Biochemist: What surface does this nanobody cover on its target, an OST-HTH/LOTUS domain-containing protein from Sphingomonadaceae?

Structural biologist: A patch of helix, strand and loop, with leucines flanked by polar and charged residues, engaged mostly by CDR3. The structures are computed, as is every verdict on binding drawn from them; nothing is measured.

Biochemist: The target sequence is MKKPPTAAVPLIRTALAQLDDLDSWHSLGAVGSRLNVLLSDFDPRTYGCSKLLSLIEKSGAFNVRRDDLRVYIRPKKD

The starting nanobody is QVQLVESGGGSVQAGGSLRLSCVASGDIDSIEAMGWFRQAPGKEREGVAALYPESGKTYYADSVKGRFTVSLDNAKNTVYLQMNSLKPEDTALYYCAAVLKSDNSEFYIDNVDYWGQGTQVTVSA

This is the structural model for those sequences.
């Protein structure tokens, strides 16, 4: 049974905090790598998504910035 | 599976032109977007240009707008990068990349499903 995308938010927030500052922009690649460290079997498909970016966007909890075909994320405020 | 093979790299003096080619083979119907990244020595790989075959939509990095053109030959399953007015800072290993159809098929570095081997472009002052 798949989990809703919002269920991934605590894990993603933990990954962001471990990279640097929770409120900083982090590259999607760095977040993905950190998620795999936190949970070796992490897979967006657990949450009904095929790609990490889809999961992040559907969770509704993160801002997404795109620059020169690279993606950065950080938590939304409030 | 998809294979991407680049060609057309080489050495040129500043102001010159080169055209890179990337031939796609295998499950090409699964491809949503194709394009080019480049990596200069000591730098991270950066996006250059992208093309979405079905819509014809294209994207360019600000550093190459007006100088580079990405195009597609559907009959040959080949994506081209026409590079004009080349500068020494364009020197890099250029990679063809493909993103497959999925719930997020945007052409960005972490979403790339298949990479080519790279072709070297060297621009002399």
């Amino acid at each position: 049974m798949k989990k809703p995308p919002t269920a991934a938010v605590p894990l993603i927030r933990t990954a962001l905090a471990q990279l640097d500052d929770l409120d900083s922009w982090h590259s999607l690649g760095a977040v993905g790598s950190r998620l795999n460290v936190l949970l070796s079997d992490f897979d967006p498909r657990t949450y009904g998504c095929s790609k990490l970016l889809s999961l992040i966007e559907k969770s509704g909890a993160f801002n997404v910035r795109r620059d020169d075909l690279r993606v950065y994320i950080r938590p939304k405020k409030d | 599976q998809v294979q991407l093979v680049e060609s057309g790299g080489g050495s040129v003096q500043a102001g010159g032109s080169l055209r890179l080619s990337c031939v796609a083979s295998g499950d090409i119907d699964s491809i949503e977007a194709m394009g080019w990244f480049r990596q200069a020595p000591g730098k991270e790989r950066e996006g250059v240009a992208a093309l979405y075959p079905e819509s014809g939509k294209t994207y360019y990095a600000d550093s190459v707008k007006g100088r580079f053109t990405v195009s597609l030959d559907n009959a040959k399953n080949t994506v081209y990068l026409q590079m004009n007015s080349l500068k020494p800072e364009d020197t890099a290993l250029y990679y063809c990349a493909a993103v497959l159809k999925s719930d997020n098929s945007e052409f960005y570095i972490d979403n790339v499903d298949y990479w080519g081997q790279g072709t070297q472009v060297t621009v002399s002052a």

Numbering is sequential, without an antibody scheme. Each step modifies the best design so far, the template. What does Phe107Leu in CDR3 do?

Structural biologist: It gives a predicted gain and is carried forward. Phe107 rests against target Leu69, which leucine only grazes, while binder Ala50 now meets Leu69 and Asp110 settles against target Gly29. Small adjustments elsewhere may outweigh the thinner contact.

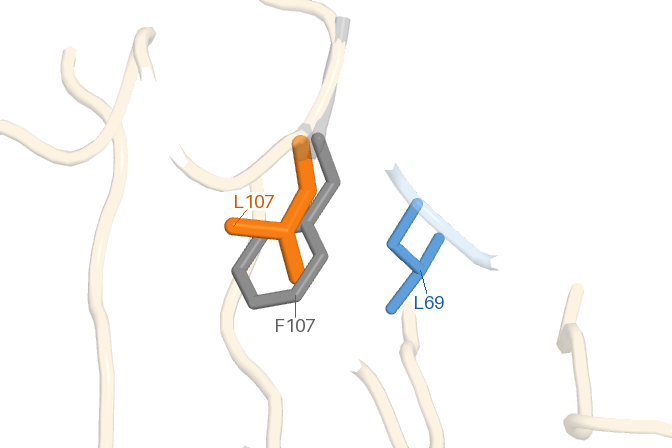
Phe107Leu beside target Leu69, with the old side chain gray, the new one orange and target residues blue. The close-ups each come from a single predicted structure, whose polar contacts are dashed; the description keeps to bonds found in a majority of the models.

Biochemist: And Asn104Asp with Val112Ile?

Structural biologist: Predicted affinity is much higher, and both join the template. Residue 104 lies against target Lys51 and Leu53 before and after, so a negative charge near the lysine may help. Residue 112 has no stable contact either way. Neither substitution can take sole credit.

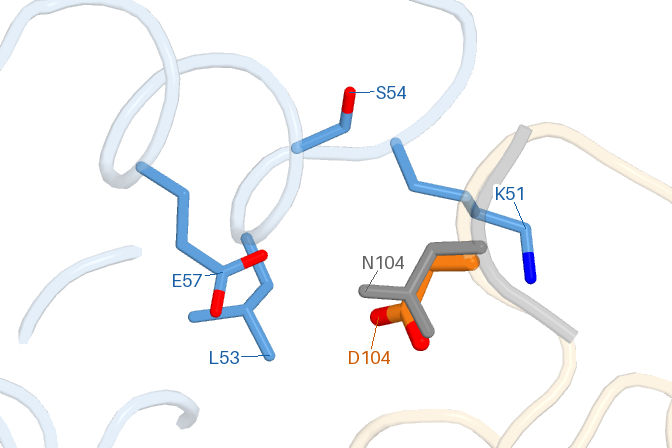
Asn104Asp with target Lys51, Leu53, Ser54 and Glu57.

Biochemist: What about Tyr108Trp with Asp113Glu?

Structural biologist: That is a large predicted loss, with no reliable placement of the binder. In the template, Tyr108 nestles among target Leu28, Leu53, Leu69 and Val71, and Asp113 forms a salt bridge with Lys51. Both substitutions add bulk, and either could disturb the fit.

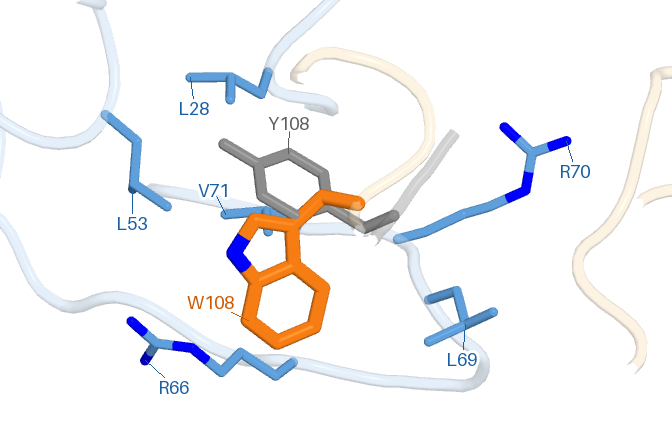
Tyr108Trp among target Leu28, Leu53, Leu69 and Val71.

Biochemist: How does Asp103Tyr fare?

Structural biologist: The calculation strongly disfavors it. Binder Asp103 hydrogen-bonds to target Ser50 and Ser54 and to the backbone of Ser50 and Lys51. A large ring probably cannot reproduce that compact arrangement, and the variant's binding mode is uncertain.

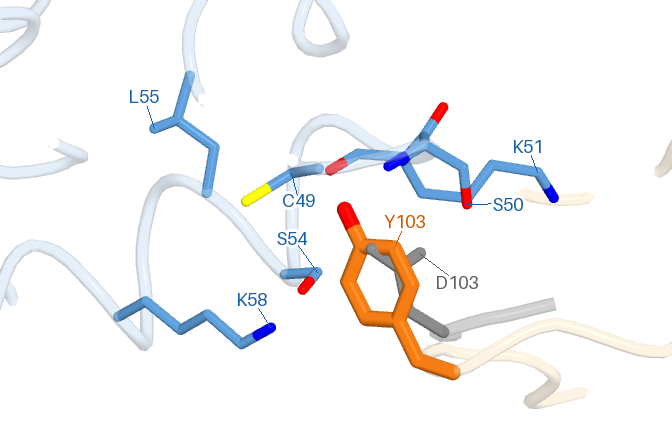
Asp103Tyr, laid onto the template's pose, near target Ser50, Lys51 and Ser54.

Biochemist: And Asp103Ala?

Structural biologist: It is predicted to weaken binding greatly. Alanine keeps none of the aspartate's contacts, and binder Tyr59 also loses hold of target Asp68 and Leu69. Since a small residue suffers too, the missing hydrogen bonds are a likelier cause than crowding alone.

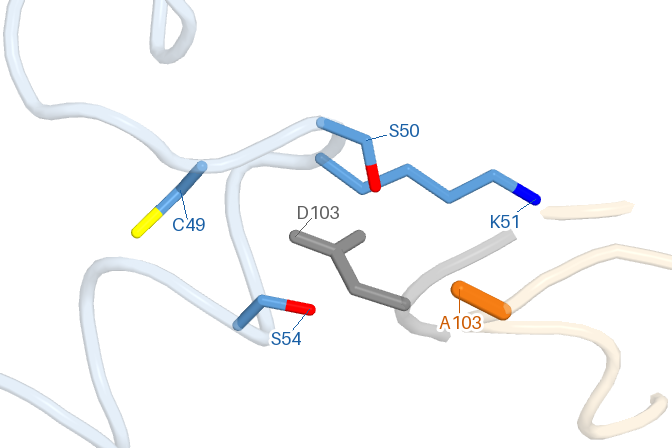
Asp103Ala beside target Cys49, Ser50, Lys51 and Ser54.

Biochemist: What happens with Asn111Trp?

Structural biologist: Predicted affinity falls sharply. Binder Asn111 hydrogen-bonds to target Lys51, whereas the tryptophan variant cannot be positioned with confidence. The indole may be too large for a spot that suits a small polar group.

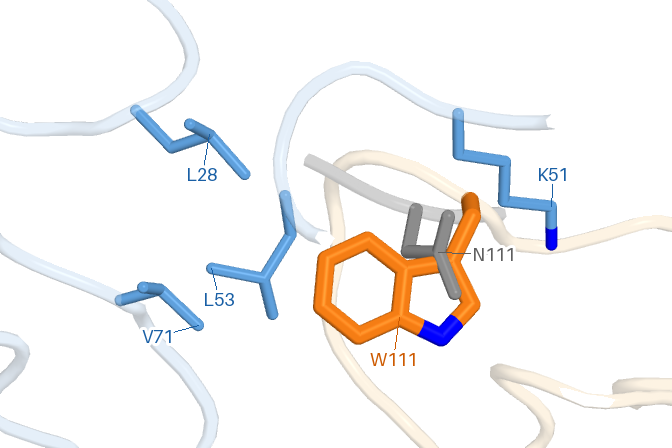
Asn111Trp near target Leu28, Lys51, Leu53 and Val71.

Biochemist: What of Ser105Gly with Leu107Phe?

Structural biologist: The pair is favored by the calculation and becomes the template. Phenylalanine restores fuller contact with target Leu69, and binder Glu106 regains a salt bridge to Arg66 that disappeared in the second step. Residue 105 has no lasting contact, but glycine may let the loop bend more easily. Leucine came out ahead earlier, so the benefit may reflect the glycine or the changed surroundings.

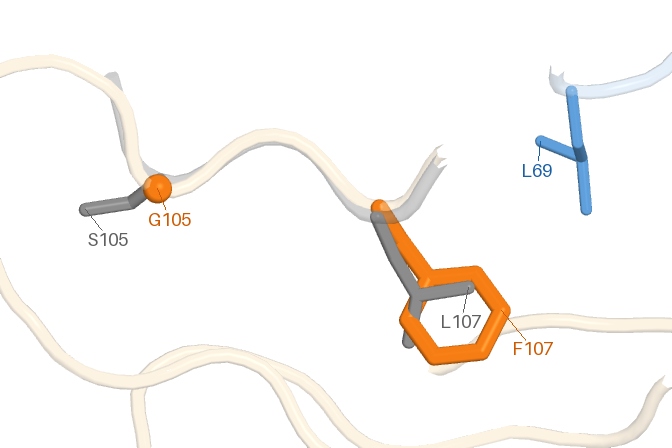
Leu107Phe and Ser105Gly, with target Leu69.

Biochemist: And Phe107Leu with Asn111Glu?

Structural biologist: They bring a large predicted loss. Leucine again only skims target Leu69. Glu111 reaches Leu28, Lys51 and Leu53 and hydrogen-bonds to the backbone of Leu52 and Leu53, but binder Asp103 loses its bond to the Lys51 backbone and its snug fit against Ser54. Placing a charge among leucines and unsettling Asp103 may cost more than the new contacts return, though the substitutions are not separated.

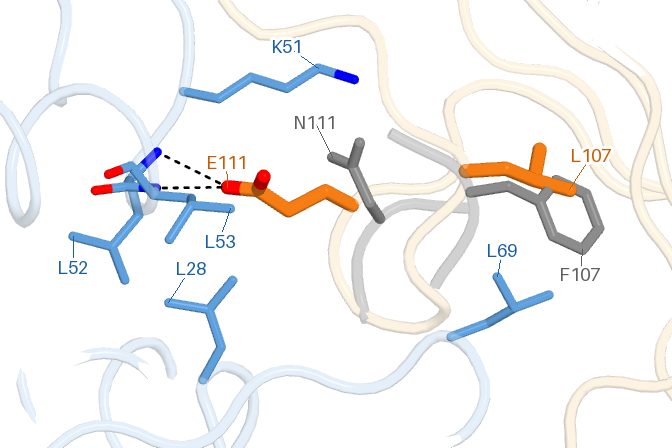
Asn111Glu and Phe107Leu with target Leu28, Lys51, Leu52, Leu53 and Leu69.

Biochemist: How about Leu100Asp with Asp103Asn?

Structural biologist: The calculation heavily disfavors them, and no dependable complex emerges. Asparagine keeps the shape of Asp103 but loses its charge and swaps an acceptor for a donor, which may spoil the bonds around target Ser50. Binder Leu100 makes no consistent target contact, yet replacing it could alter the loop.

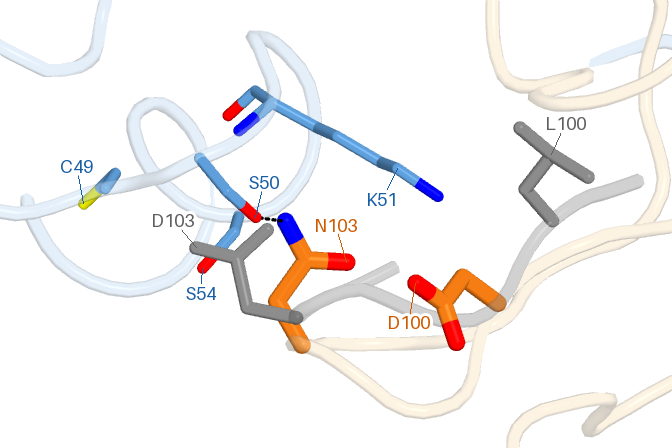
Asp103Asn and Leu100Asp, with target Cys49, Ser50, Lys51 and Ser54.

Biochemist: What does Tyr108Trp do alone?

Structural biologist: Predicted affinity is far lower, with the binder's position unresolved. This substitution is therefore costly even without Asp113Glu. The hydrophobic patch around target Leu53 and Val71 apparently accommodates tyrosine's ring better than the broader indole.

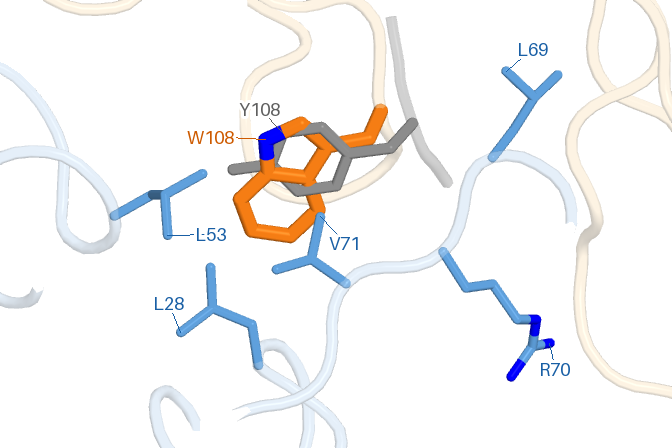
Tyr108Trp with target Leu28, Leu53, Leu69, Arg70 and Val71.

Biochemist: And Tyr59Glu in CDR2, with Glu106Val?

Structural biologist: Together they are predicted to weaken binding substantially. Glu59 still touches target Leu69 but lacks the tyrosine's hydrogen bond to Asp68, and Val106 gives up the salt bridge to Arg66. Binder Asp62 also comes near target Asp67 and Asp68, so repulsion at this acidic loop may contribute.

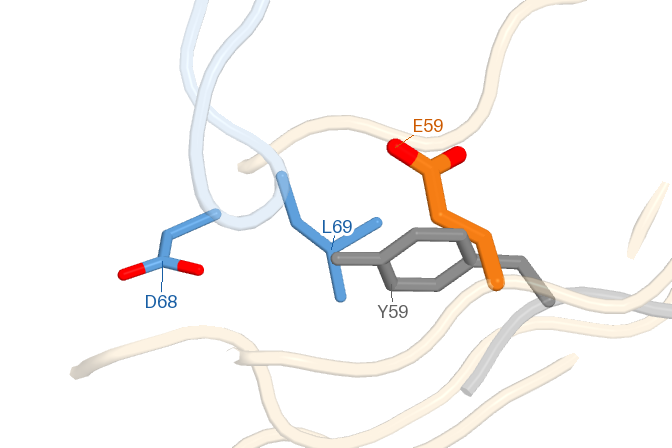
Tyr59Glu beside target Asp68 and Leu69.

Biochemist: What comes of Asp103Ile with Phe107Asn?

Structural biologist: A steep predicted loss, without a trustworthy pose. Isoleucine's side chain cannot hydrogen-bond to the target serines, while asparagine offers a polar group where a ring covered Leu69. Either mismatch could be responsible.

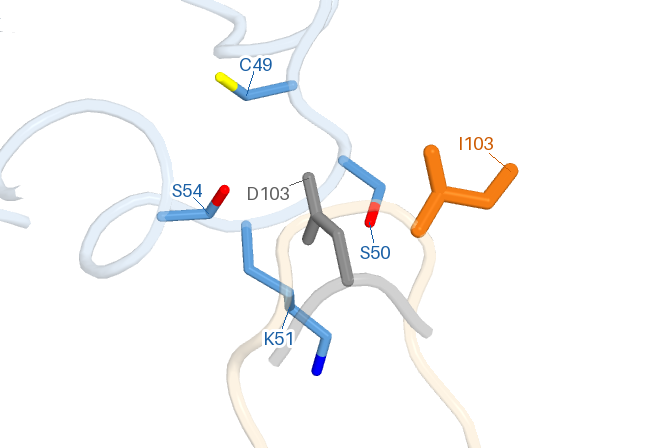
Asp103Ile, laid onto the template's pose, near target Ser50, Lys51 and Ser54.

Biochemist: And Asp103Phe with Asp110Asn?

Structural biologist: Predicted affinity is again much lower, and the docking is uncertain. Phenylalanine removes the carboxylate facing target Ser50 and Ser54. Binder Asp110 hydrogen-bonds to the Gly29 backbone, which asparagine might do less well, but its share is unknown.

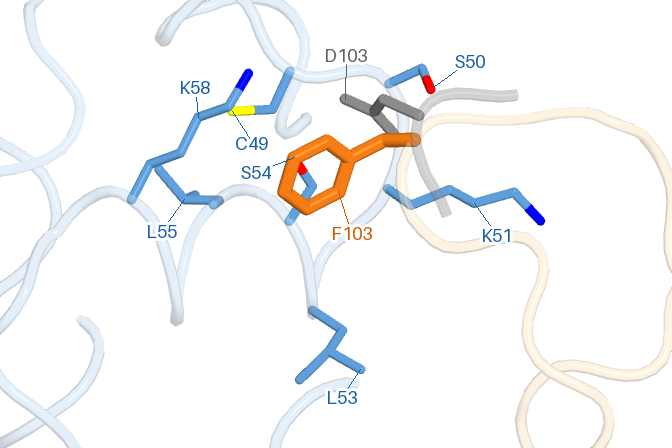
Asp103Phe, laid onto the template's pose, near target Ser50, Lys51, Ser54 and Lys58.

Biochemist: How do Tyr59Lys and Tyr108Met fare?

Structural biologist: They are strongly disfavored by the calculation, which finds no convincing arrangement. Lysine might complement target Asp68, but it lacks the ring that Tyr59 lays against Leu69. Flexible methionine may cover the hydrophobic patch less well than Tyr108.

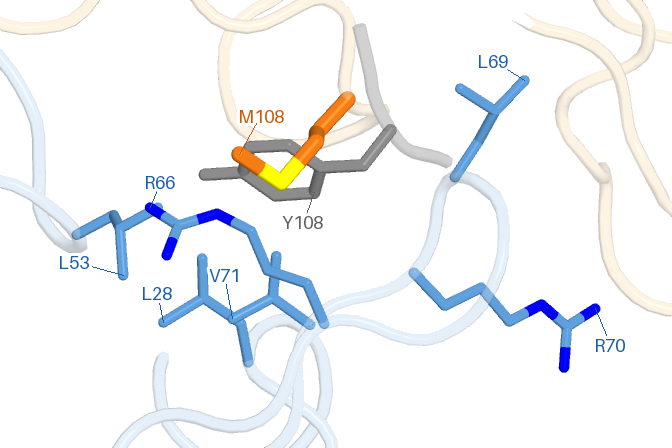
Tyr108Met among target Leu28, Leu53, Leu69 and Val71.

Biochemist: What about Tyr108Trp with Asp110Met?

Structural biologist: The predicted loss is large, and the binding mode unclear. Methionine removes the carboxylate facing target Gly29, but tryptophan alone already does comparable damage, so this says little about position 110.

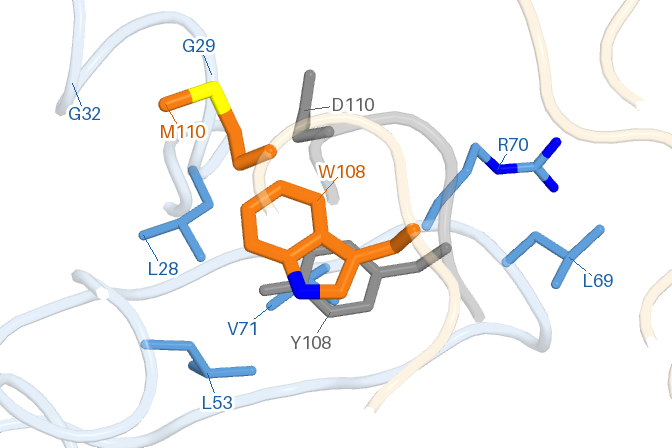
Tyr108Trp and Asp110Met with target Leu28, Gly29, Leu53 and Val71.

Biochemist: And Ser102Leu with Tyr108Ile?

Structural biologist: They are predicted to weaken binding severely, with no secure placement. Binder Ser102 sits against target Lys51, where leucine may crowd, and branched isoleucine probably cannot span the patch that Tyr108 covers. Their separate effects are unknown.

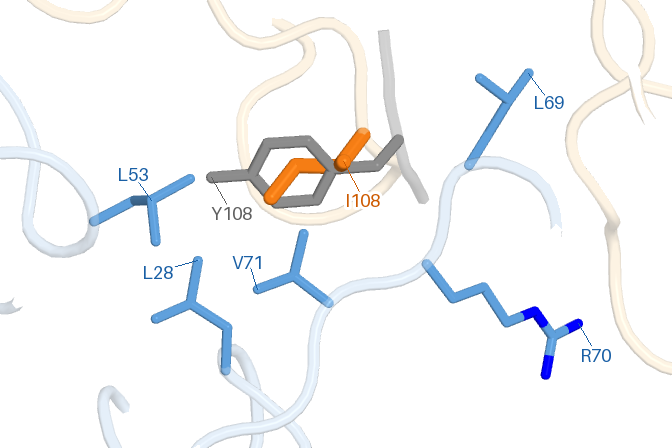
Tyr108Ile among target Leu28, Leu53, Leu69 and Val71.

Biochemist: Which design is best overall?

Structural biologist: The template from the seventh step, carrying Asn104Asp, Ser105Gly and Val112Ile, with Phe107 restored. Its interface is confidently modelled, and its predicted affinity is far above the start's.

Its sequence is QVQLVESGGGSVQAGGSLRLSCVASGDIDSIEAMGWFRQAPGKEREGVAALYPESGKTYYADSVKGRFTVSLDNAKNTVYLQMNSLKPEDTALYYCAAVLKSDDGEFYIDNIDYWGQGTQVTVSA

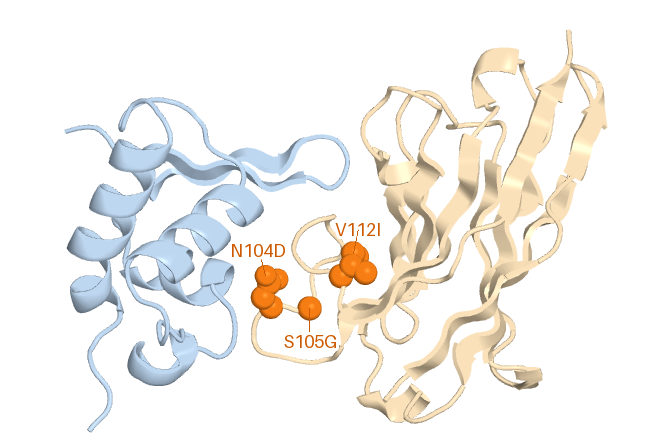
The final complex, target pale blue and binder pale orange, with side chains that differ from the start as orange spheres.

Biochemist: So what does this target want from a binder?

Structural biologist: The predictions favor aspartate at binder position 103, bonding around target Ser50, Lys51 and Ser54, and tyrosine at 108, covering Leu28, Leu53, Leu69 and Val71. Target Lys51 suits small polar or acidic neighbors: Ser102, Asp104, Asn111 and Asp113. Leu69 takes hydrophobic contact from Phe37, Tyr59 and residue 107, where phenylalanine or leucine can serve depending on context, plus a backbone hydrogen bond from Ile109.

Around the edge, the best model pairs binder Glu44 with Arg70, Glu106 with Arg66, Tyr59 with Asp68 and Asp110 with the Gly29 backbone, and has glycine at 105, though none of these is tested alone. The predictions argue against losing the carboxylate at 103, enlarging residue 111, or replacing Tyr108, most clearly with tryptophan.